The site on this transposase poses a mixed chemical problem: its strands carry hydrophobic side chains and histidines alongside acidic and other polar residues, and one binding surface has to accommodate them all. The binder is a 117-residue nanobody, numbered sequentially along its chain rather than by an antibody scheme. Nothing here is measured; structures and binding effects alike are computational predictions.

Target sequence: MGYDLDSGAHSTYSLHYHLILTTKYRRGVLTEERTQFIHEVISGFTDNYGVELTNLDGEDDHVHILFRAKPTTDLVKFINTVKGATARRIRNEYADELKTELWGDSFWNDSYCLISTGQVSLDVLKQYVEDQRE

Starting nanobody: QLQLVESGGGLVQAGGSLRLSCTASGSYLVMGWFRQGPGKEREFVAYIFGFYRFTYYADSVKGRFTISRDNAKNTLYLQMNSLKSEDTAVYYCAALYPEGIEWIQVWGKGTRVTVSS

The predicted pose of the binder on its target:
Amino acid sequence: MGYDLDSGAHSTYSLHYHLILTTKYRRGVLTEERTQFIHEVISGFTDNYGVELTNLDGEDDHVHILFRAKPTTDLVKFINTVKGATARRIRNEYADELKTELWGDSFWNDSYCLISTGQVSLDVLKQYVEDQRE
Amino acid sequence: QLQLVESGGGLVQAGGSLRLSCTASGSYLVMGWFRQGPGKEREFVAYIFGFYRFTYYADSVKGRFTISRDNAKNTLYLQMNSLKSEDTAVYYCAALYPEGIEWIQVWGKGTRVTVSS
Repeated sequence: MGYDLDSGAHSTYSLHYHLILTTKYRRGVLTEERTQFIHEVISGFTDNYGVELTNLDGEDDHVHILFRAKPTTDLVKFINTVKGATARRIRNEYADELKTELWGDSFWNDSYCLISTGQVSLDVLKQYVEDQRE
Repeated sequence: QLQLVESGGGLVQAGGSLRLSCTASGSYLVMGWFRQGPGKEREFVAYIFGFYRFTYYADSVKGRFTISRDNAKNTLYLQMNSLKSEDTAVYYCAALYPEGIEWIQVWGKGTRVTVSS
């Protein structure tokens, strides 16, 4: 299910998004190297979703993912792929280092925050909460 | 719970400058400024996030206001230049952070800016 940008009666709209993912329990497991690895993983599949990754920035317990999308992009499916693929790949790549830090827990928090960044107003903050425990 | 304390509001002549500060008592992922003028709804001014300090501004303040962050002091700033009477408002600091599966938005008490002609 895509979304309908044309239903807005506003002077300006944008297909720019700001996605925020946090690590489970805000664990400080992200380094500059691991954040760059996440960037590379996401870059490997953005074209499949009509997405252009414009920037990625992170701190020790979260990442900000800035991207452009087409009106036809399935945002929920893209975000779920981002969470799943990055979690799987980072656990595999850094398994020894992360073993004691992530014992039994999912890598990302279940919920995430998605902000539409190009509208005249930011009075709407959408939260896509996955009703799943990992 | 995260607490936000604004300061730096005051009376200033049109064309002047003023710097607002907001000190946070905990961690946050996004911080920003909103304002509420007399008889108006609260409106977005600017927000900032990330290590590289990505910023977004409302069109009405773009080019005149600059948002910045000092991570060492856990303090958010709003530098307001070329002030106009239309900028008269109570300015609120806001922060966004997750707690469990919820995303929490916290507001400060506000600091008053009056721009006289």

Each variant is compared with the parent, the best design up to that point.

The predicted consequence of F49G is weakened binding. In the parent, Phe49 at the start of CDR2 rests against the target's His18, His64 and Leu66. Glycine gives up those contacts and only grazes target Asp57, which probably leaves this patch of strands poorly covered. The edit is dropped.

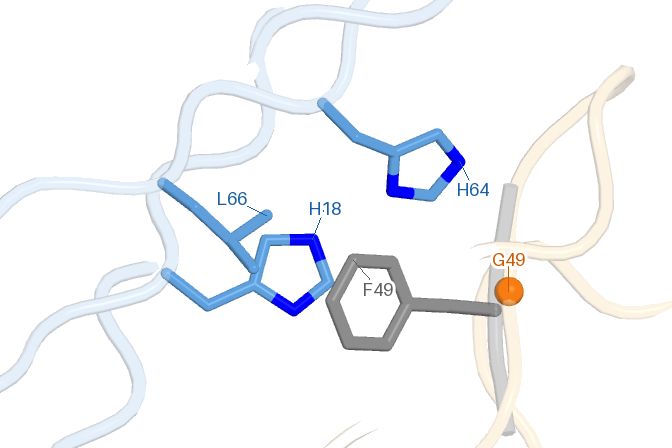
F49G is shown with the old side chain in gray, the new residue in orange, and target His18, His64 and Leu66 in blue. These views use one predicted model apiece and draw its polar contacts as dashes; the text counts only contacts that most of the models share.

Computed for F54Y+L96N: weaker binding to the target. The parent's Phe54 lies against target Asn55 and Leu66, while Leu96 in CDR3 skims target Ile20 and Cys113. The variant cannot be placed reliably, so contacts cannot explain the loss or assign it to either edit. Neither is kept.

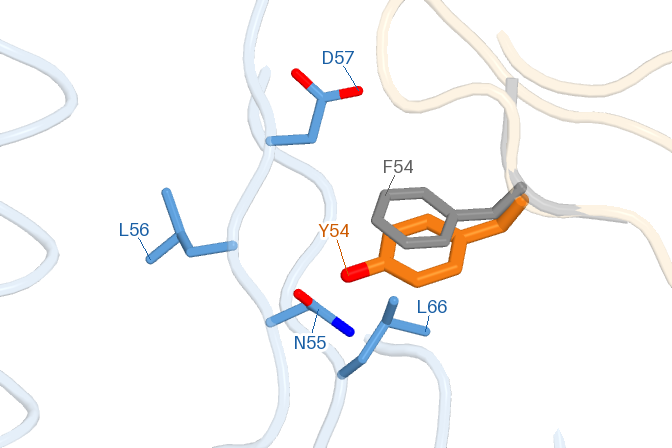
F54Y is overlaid on the parent's pose beside target Asn55, Asp57 and Leu66.

For P98D+G100Q, the predicted effect on binding is about null. In CDR3, Asp98 trades proline's packing against target Arg26 for hydrogen bonds to Thr22, Arg26 and Asn109. Gln100 reaches the target backbone at Thr23 and Tyr25, beyond glycine's range. The new bonds may only repay the cost of taking polar groups out of water. The parent stands.

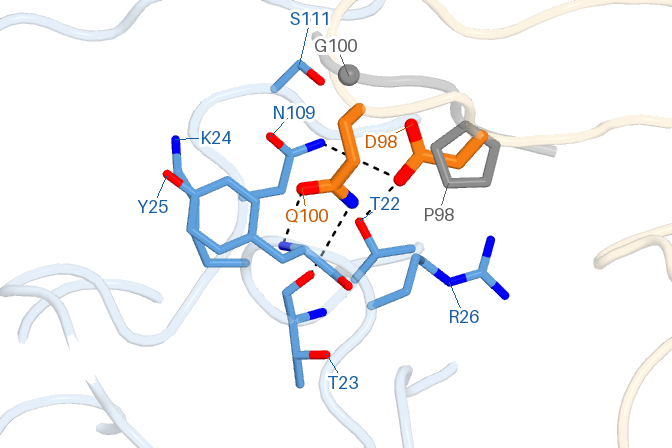
P98D+G100Q is shown with target Thr22, Thr23, Tyr25, Arg26 and Asn109.

F51R has the predicted consequence of strengthening binding. Phe51 in CDR2 engages target Asp57 only through its backbone. Arginine keeps that bond, lies along target Glu32, Gly58 and Glu59, and hydrogen-bonds to the backbone of Leu30 and Gly58. Binder Tyr52 also gains a bond to Glu32. A long, cationic donor plausibly suits this acidic region better than a phenyl ring does. F51R is carried forward.

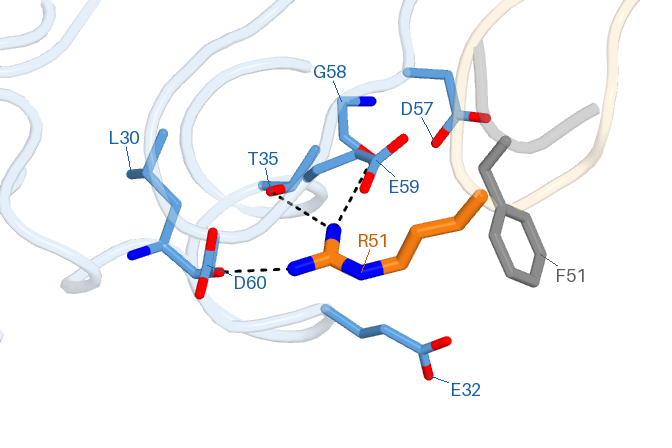
F51R is shown among target Leu30, Glu32, Asp57, Gly58 and Glu59.

Computed for R51G+Y52F: essentially unaltered binding. Both positions lose steady contact with the target, including their bonds to Asp57, but binder Arg53 forms a salt bridge with that same aspartate. This may compensate, suggesting that the loop has more than one way to meet the acidic region. The parent keeps Arg51 and Tyr52.

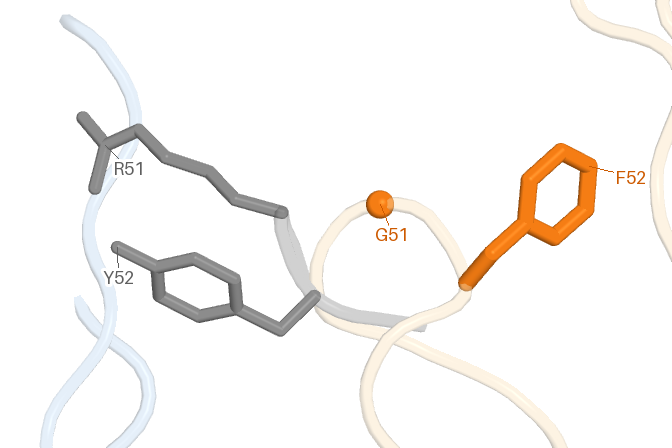
R51G+Y52F is shown with the parent overlaid on the variant's pose and no target residue near enough to draw.

The modelled effect of L96I+P98I on binding is favorable. Ile96 retains leucine's contacts with target Cys113 and Ile115 and adds Leu125, while Ile98 meets target Arg26 as proline does. Binder Trp103 gains target Val129, although binder Phe34 loses Leu122. Better nonpolar packing around CDR3 is a reasonable reading, but the edits cannot be credited separately. Both join the parent.

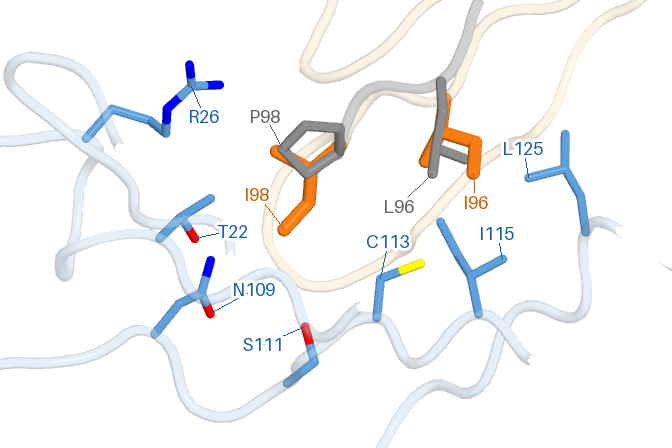
L96I+P98I is shown with target Arg26, Cys113, Ile115 and Leu125.

The expected consequence of F49H+R51Y is weakened binding. His49 still meets the target's His18 and His64 but loses Leu66. Tyr51 touches target Glu59 without any of arginine's hydrogen bonds, and the binder shifts on the site. Lost nonpolar cover, lost bonds or both could be responsible, and the parent is retained.

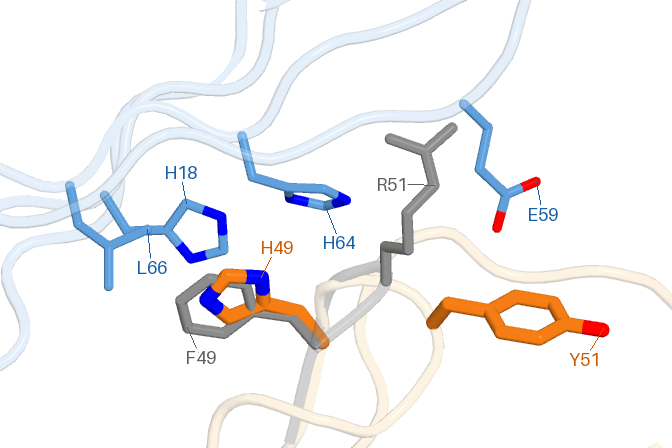
F49H+R51Y is shown near target His18, Glu59, His64 and Leu66, with the parent overlaid on the variant's pose.

Computed for W103L: far weaker binding. Trp103 in CDR3 spans the target's Ile20, Thr22, Tyr112, Cys113, Gln127 and Val129, and hydrogen-bonds to Ser111 and the Tyr112 backbone. Leucine stays in touch only with Tyr112, Cys113 and Gln127. Hydrophobicity alone seems insufficient here, since leucine has neither the indole's breadth nor its NH donor. Trp103 stays.

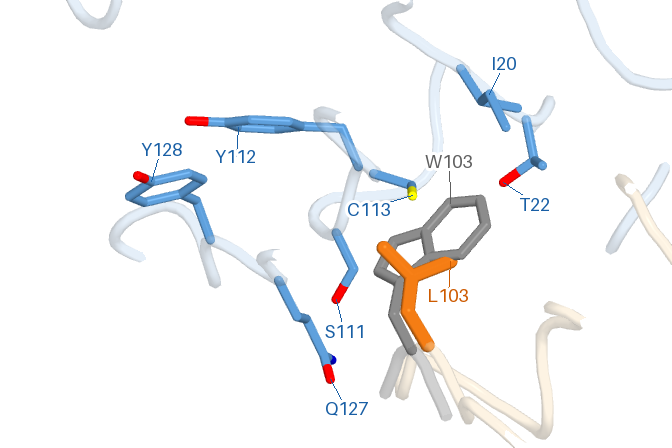
W103L is shown with target Ile20, Thr22, Ser111, Tyr112, Cys113 and Gln127.

For Q105E, the predicted effect on binding is unfavorable. Gln105, late in CDR3, bonds through its backbone to target Gln127; glutamate instead lies against Val124. Binder Phe34 and Trp103 also lose target Leu125 and Val129, respectively. A charge beside these nonpolar residues may unsettle their packing. The edit is not kept.

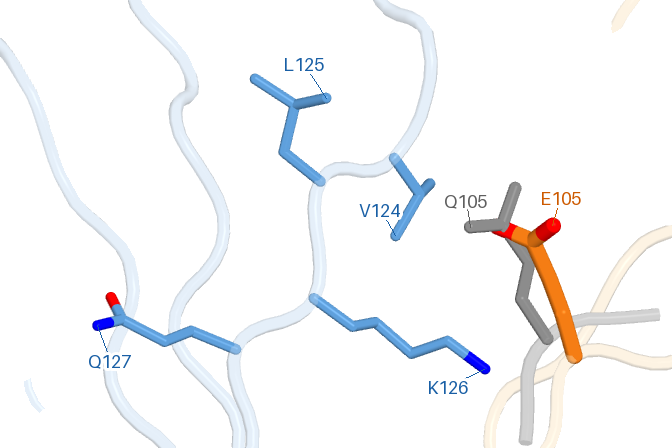
Q105E is shown beside target Val124, Leu125, Lys126 and Gln127.

I98E+W103E is predicted to weaken binding greatly. It replaces the isoleucine against target Arg26 and the tryptophan against target Ile20, Tyr112 and Cys113. No dependable pose emerges, so the new contacts are unknown. Losing the indole is a likely contributor, given W103L, but the share of I98E is unresolved. Both edits are discarded.

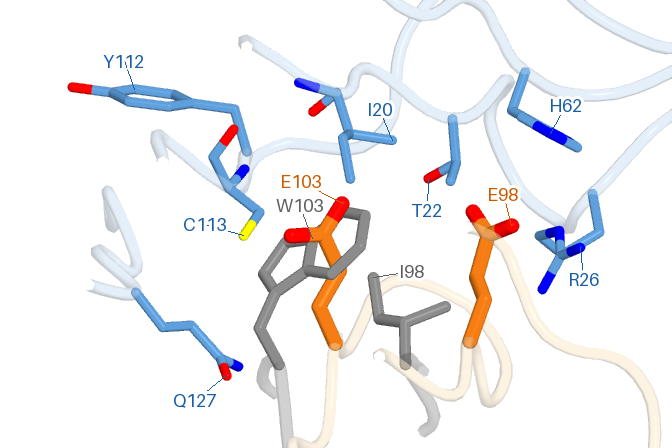
I98E+W103E is overlaid on the parent's pose near target Ile20, Arg26, Tyr112 and Cys113.

Computed for I104L: roughly unaltered binding. Ile104 only brushes target Gln127, and leucine makes no lasting contact. Nearby gains and losses appear to balance, as when binder Phe34 exchanges target Leu125 for Leu122. The position looks peripheral, and the parent keeps isoleucine.

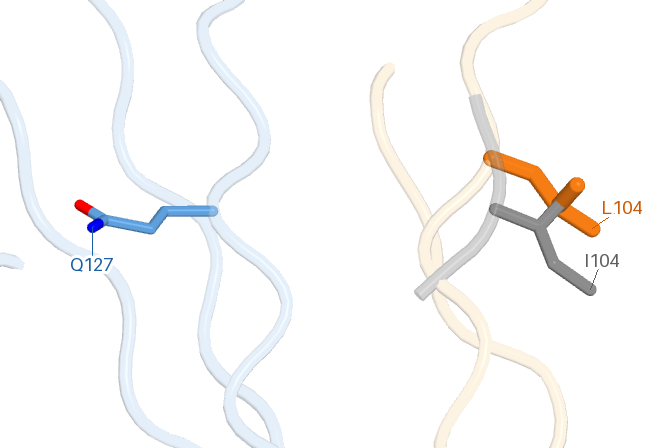
I104L is shown beside target Gln127.

The computed effect of Y56F+G100L on binding is unfavorable. Tyr56, just past CDR2, hydrogen-bonds to target Asn55 and touches Leu66; without the hydroxyl, the ring meets Thr117 instead. Leu100 preserves glycine's backbone bond to target Asn109. The lost Asn55 bond is a plausible cause, though a cost from replacing flexible glycine cannot be excluded. Neither edit advances.

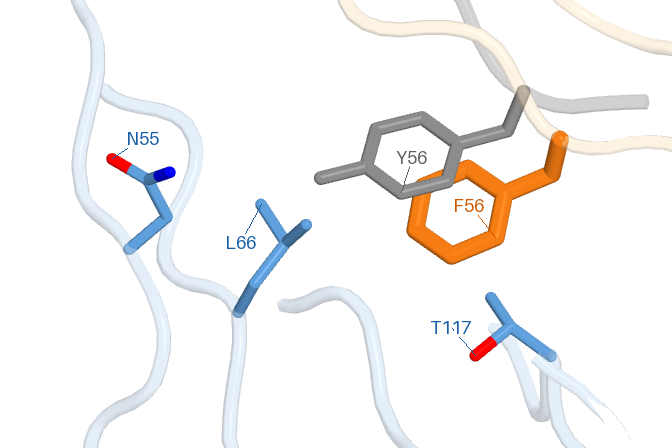
Y56F is shown with target Asn55, Leu66 and Thr117.

The predicted consequence of R51Y+I101D is broadly preserved binding. The binder shifts, and Tyr51 loses the bonds to target Leu30 and Gly58 while keeping its backbone bond to Asp57. Asp101 retains isoleucine's backbone bond to target Ser111 but sits near the like-charged Asp110. The contacts do not explain this tolerance. It hints that His49 contributes to the loss in F49H+R51Y, although neither pair isolates an edit. The parent is unchanged.

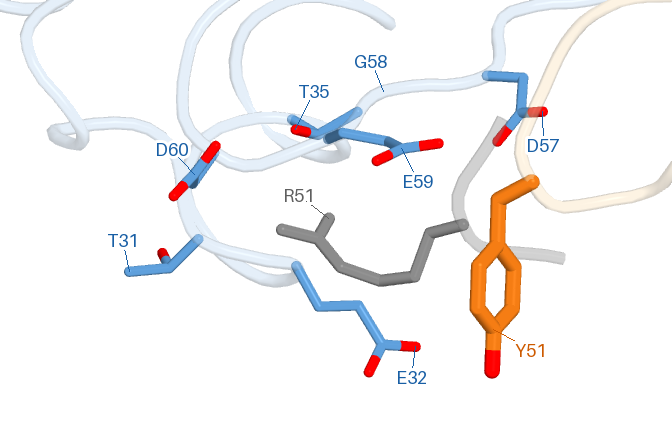
R51Y is shown with target Glu32, Asp57, Gly58 and Glu59.

Computed for F49R+I96V: much weaker binding. Arg49 keeps phenylalanine's packing partners and adds a salt bridge to target Asp57, but the binder moves and its Arg51 loses the bonds to Leu30 and Asp57. The shorter Val96 gives up target Ile115 and Leu125 and scarcely reaches Cys113. The salt bridge apparently cannot offset these losses, and both edits are dropped.

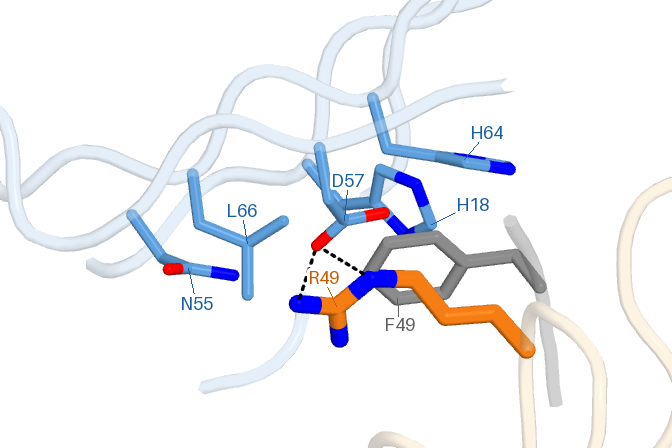
F49R is shown with target His18, Asp57, His64 and Leu66.

For G50R+Y52K, the predicted effect on binding is strongly unfavorable. Arg50 forms a salt bridge with target Glu59, which glycine hardly contacts, but Lys52 loses tyrosine's hold on target Glu32 and Asp57. The pose changes, and binder Tyr47 loses its bond to target His18. Added positive charge seems a poor substitute for the fit of CDR2, so the parent stands.

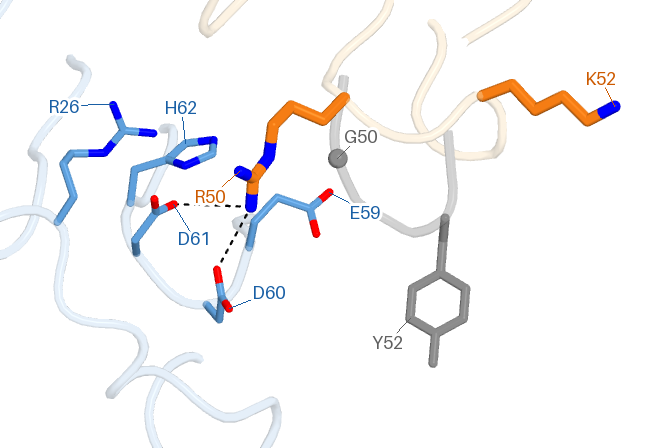
G50R+Y52K is shown near target Arg26, Glu59, Asp60 and His62, with the parent overlaid on the variant's pose.

The predicted consequence of F49V+F54S is strengthened binding. Val49 keeps only target His64 among phenylalanine's partners. Ser54 hydrogen-bonds to target Asn55 and Asp57, where Phe54 merely leans against them. A small hydroxyl plausibly suits that polar pair while valine preserves enough nonpolar cover, but neither edit is tested alone. Both are carried forward.

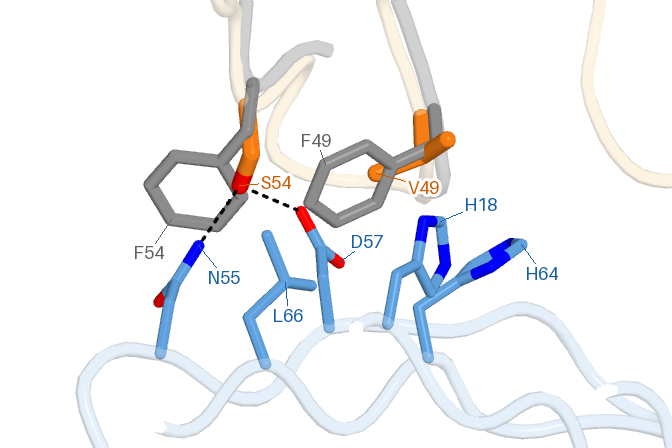
F49V+F54S is shown with target His18, Asn55, Asp57, His64 and Leu66.

The best design overall carries F49V+F51R+F54S+L96I+P98I. It is predicted to bind far better than the start, and its interface is modelled with confidence.

Final nanobody: QLQLVESGGGLVQAGGSLRLSCTASGSYLVMGWFRQGPGKEREFVAYIVGRYRSTYYADSVKGRFTISRDNAKNTLYLQMNSLKSEDTAVYYCAAIYIEGIEWIQVWGKGTRVTVSS

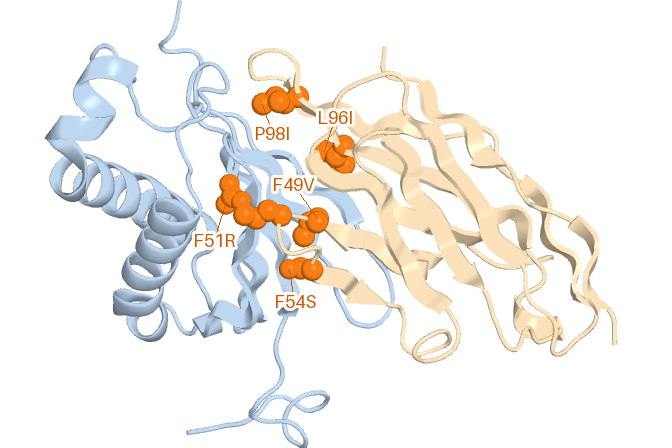
The whole final complex is shown with the target in pale blue, the binder in pale orange, and side chains that differ from the start as orange spheres.

The predictions favor a binder with a largely nonpolar CDR3 contact surface, built around Trp103. Its ring covers the target's Ile20, Thr22, Tyr112 and Cys113 while also hydrogen-bonding, and even leucine is a poor replacement. Isoleucines at binder positions 96 and 98 are favored as a pair, the first against target Cys113, Ile115 and Val124, the second against Arg26. Binder positions 100 and 101 form their hydrogen bonds through the backbone, and 104 tolerates a conservative swap.

Around CDR2, the predictions favor well-placed hydrogen bonds. On the binder, Arg51 outperforms phenylalanine beside the target's acidic residues, although glycine and tyrosine are tolerated there in certain pairs. Position 49 appears to need a nonpolar side chain, with valine sufficient alongside Ser54. Hydroxyls at 52, 54 and 56 meet the target's Glu32, Asp57 and Asn55. Binder Leu29, Phe34, Phe44, Tyr47 and Arg69 also make contact, but their preferences are untested.

The predictions argue against shrinking Trp103, removing the side chain at 49, or placing glutamate at 105. They also give no reason to add charge simply because the target has acidic residues: the variants with arginine at binder position 49 or 50 each gain a salt bridge, yet shift the pose, lose existing hydrogen bonds and are expected to bind far more weakly.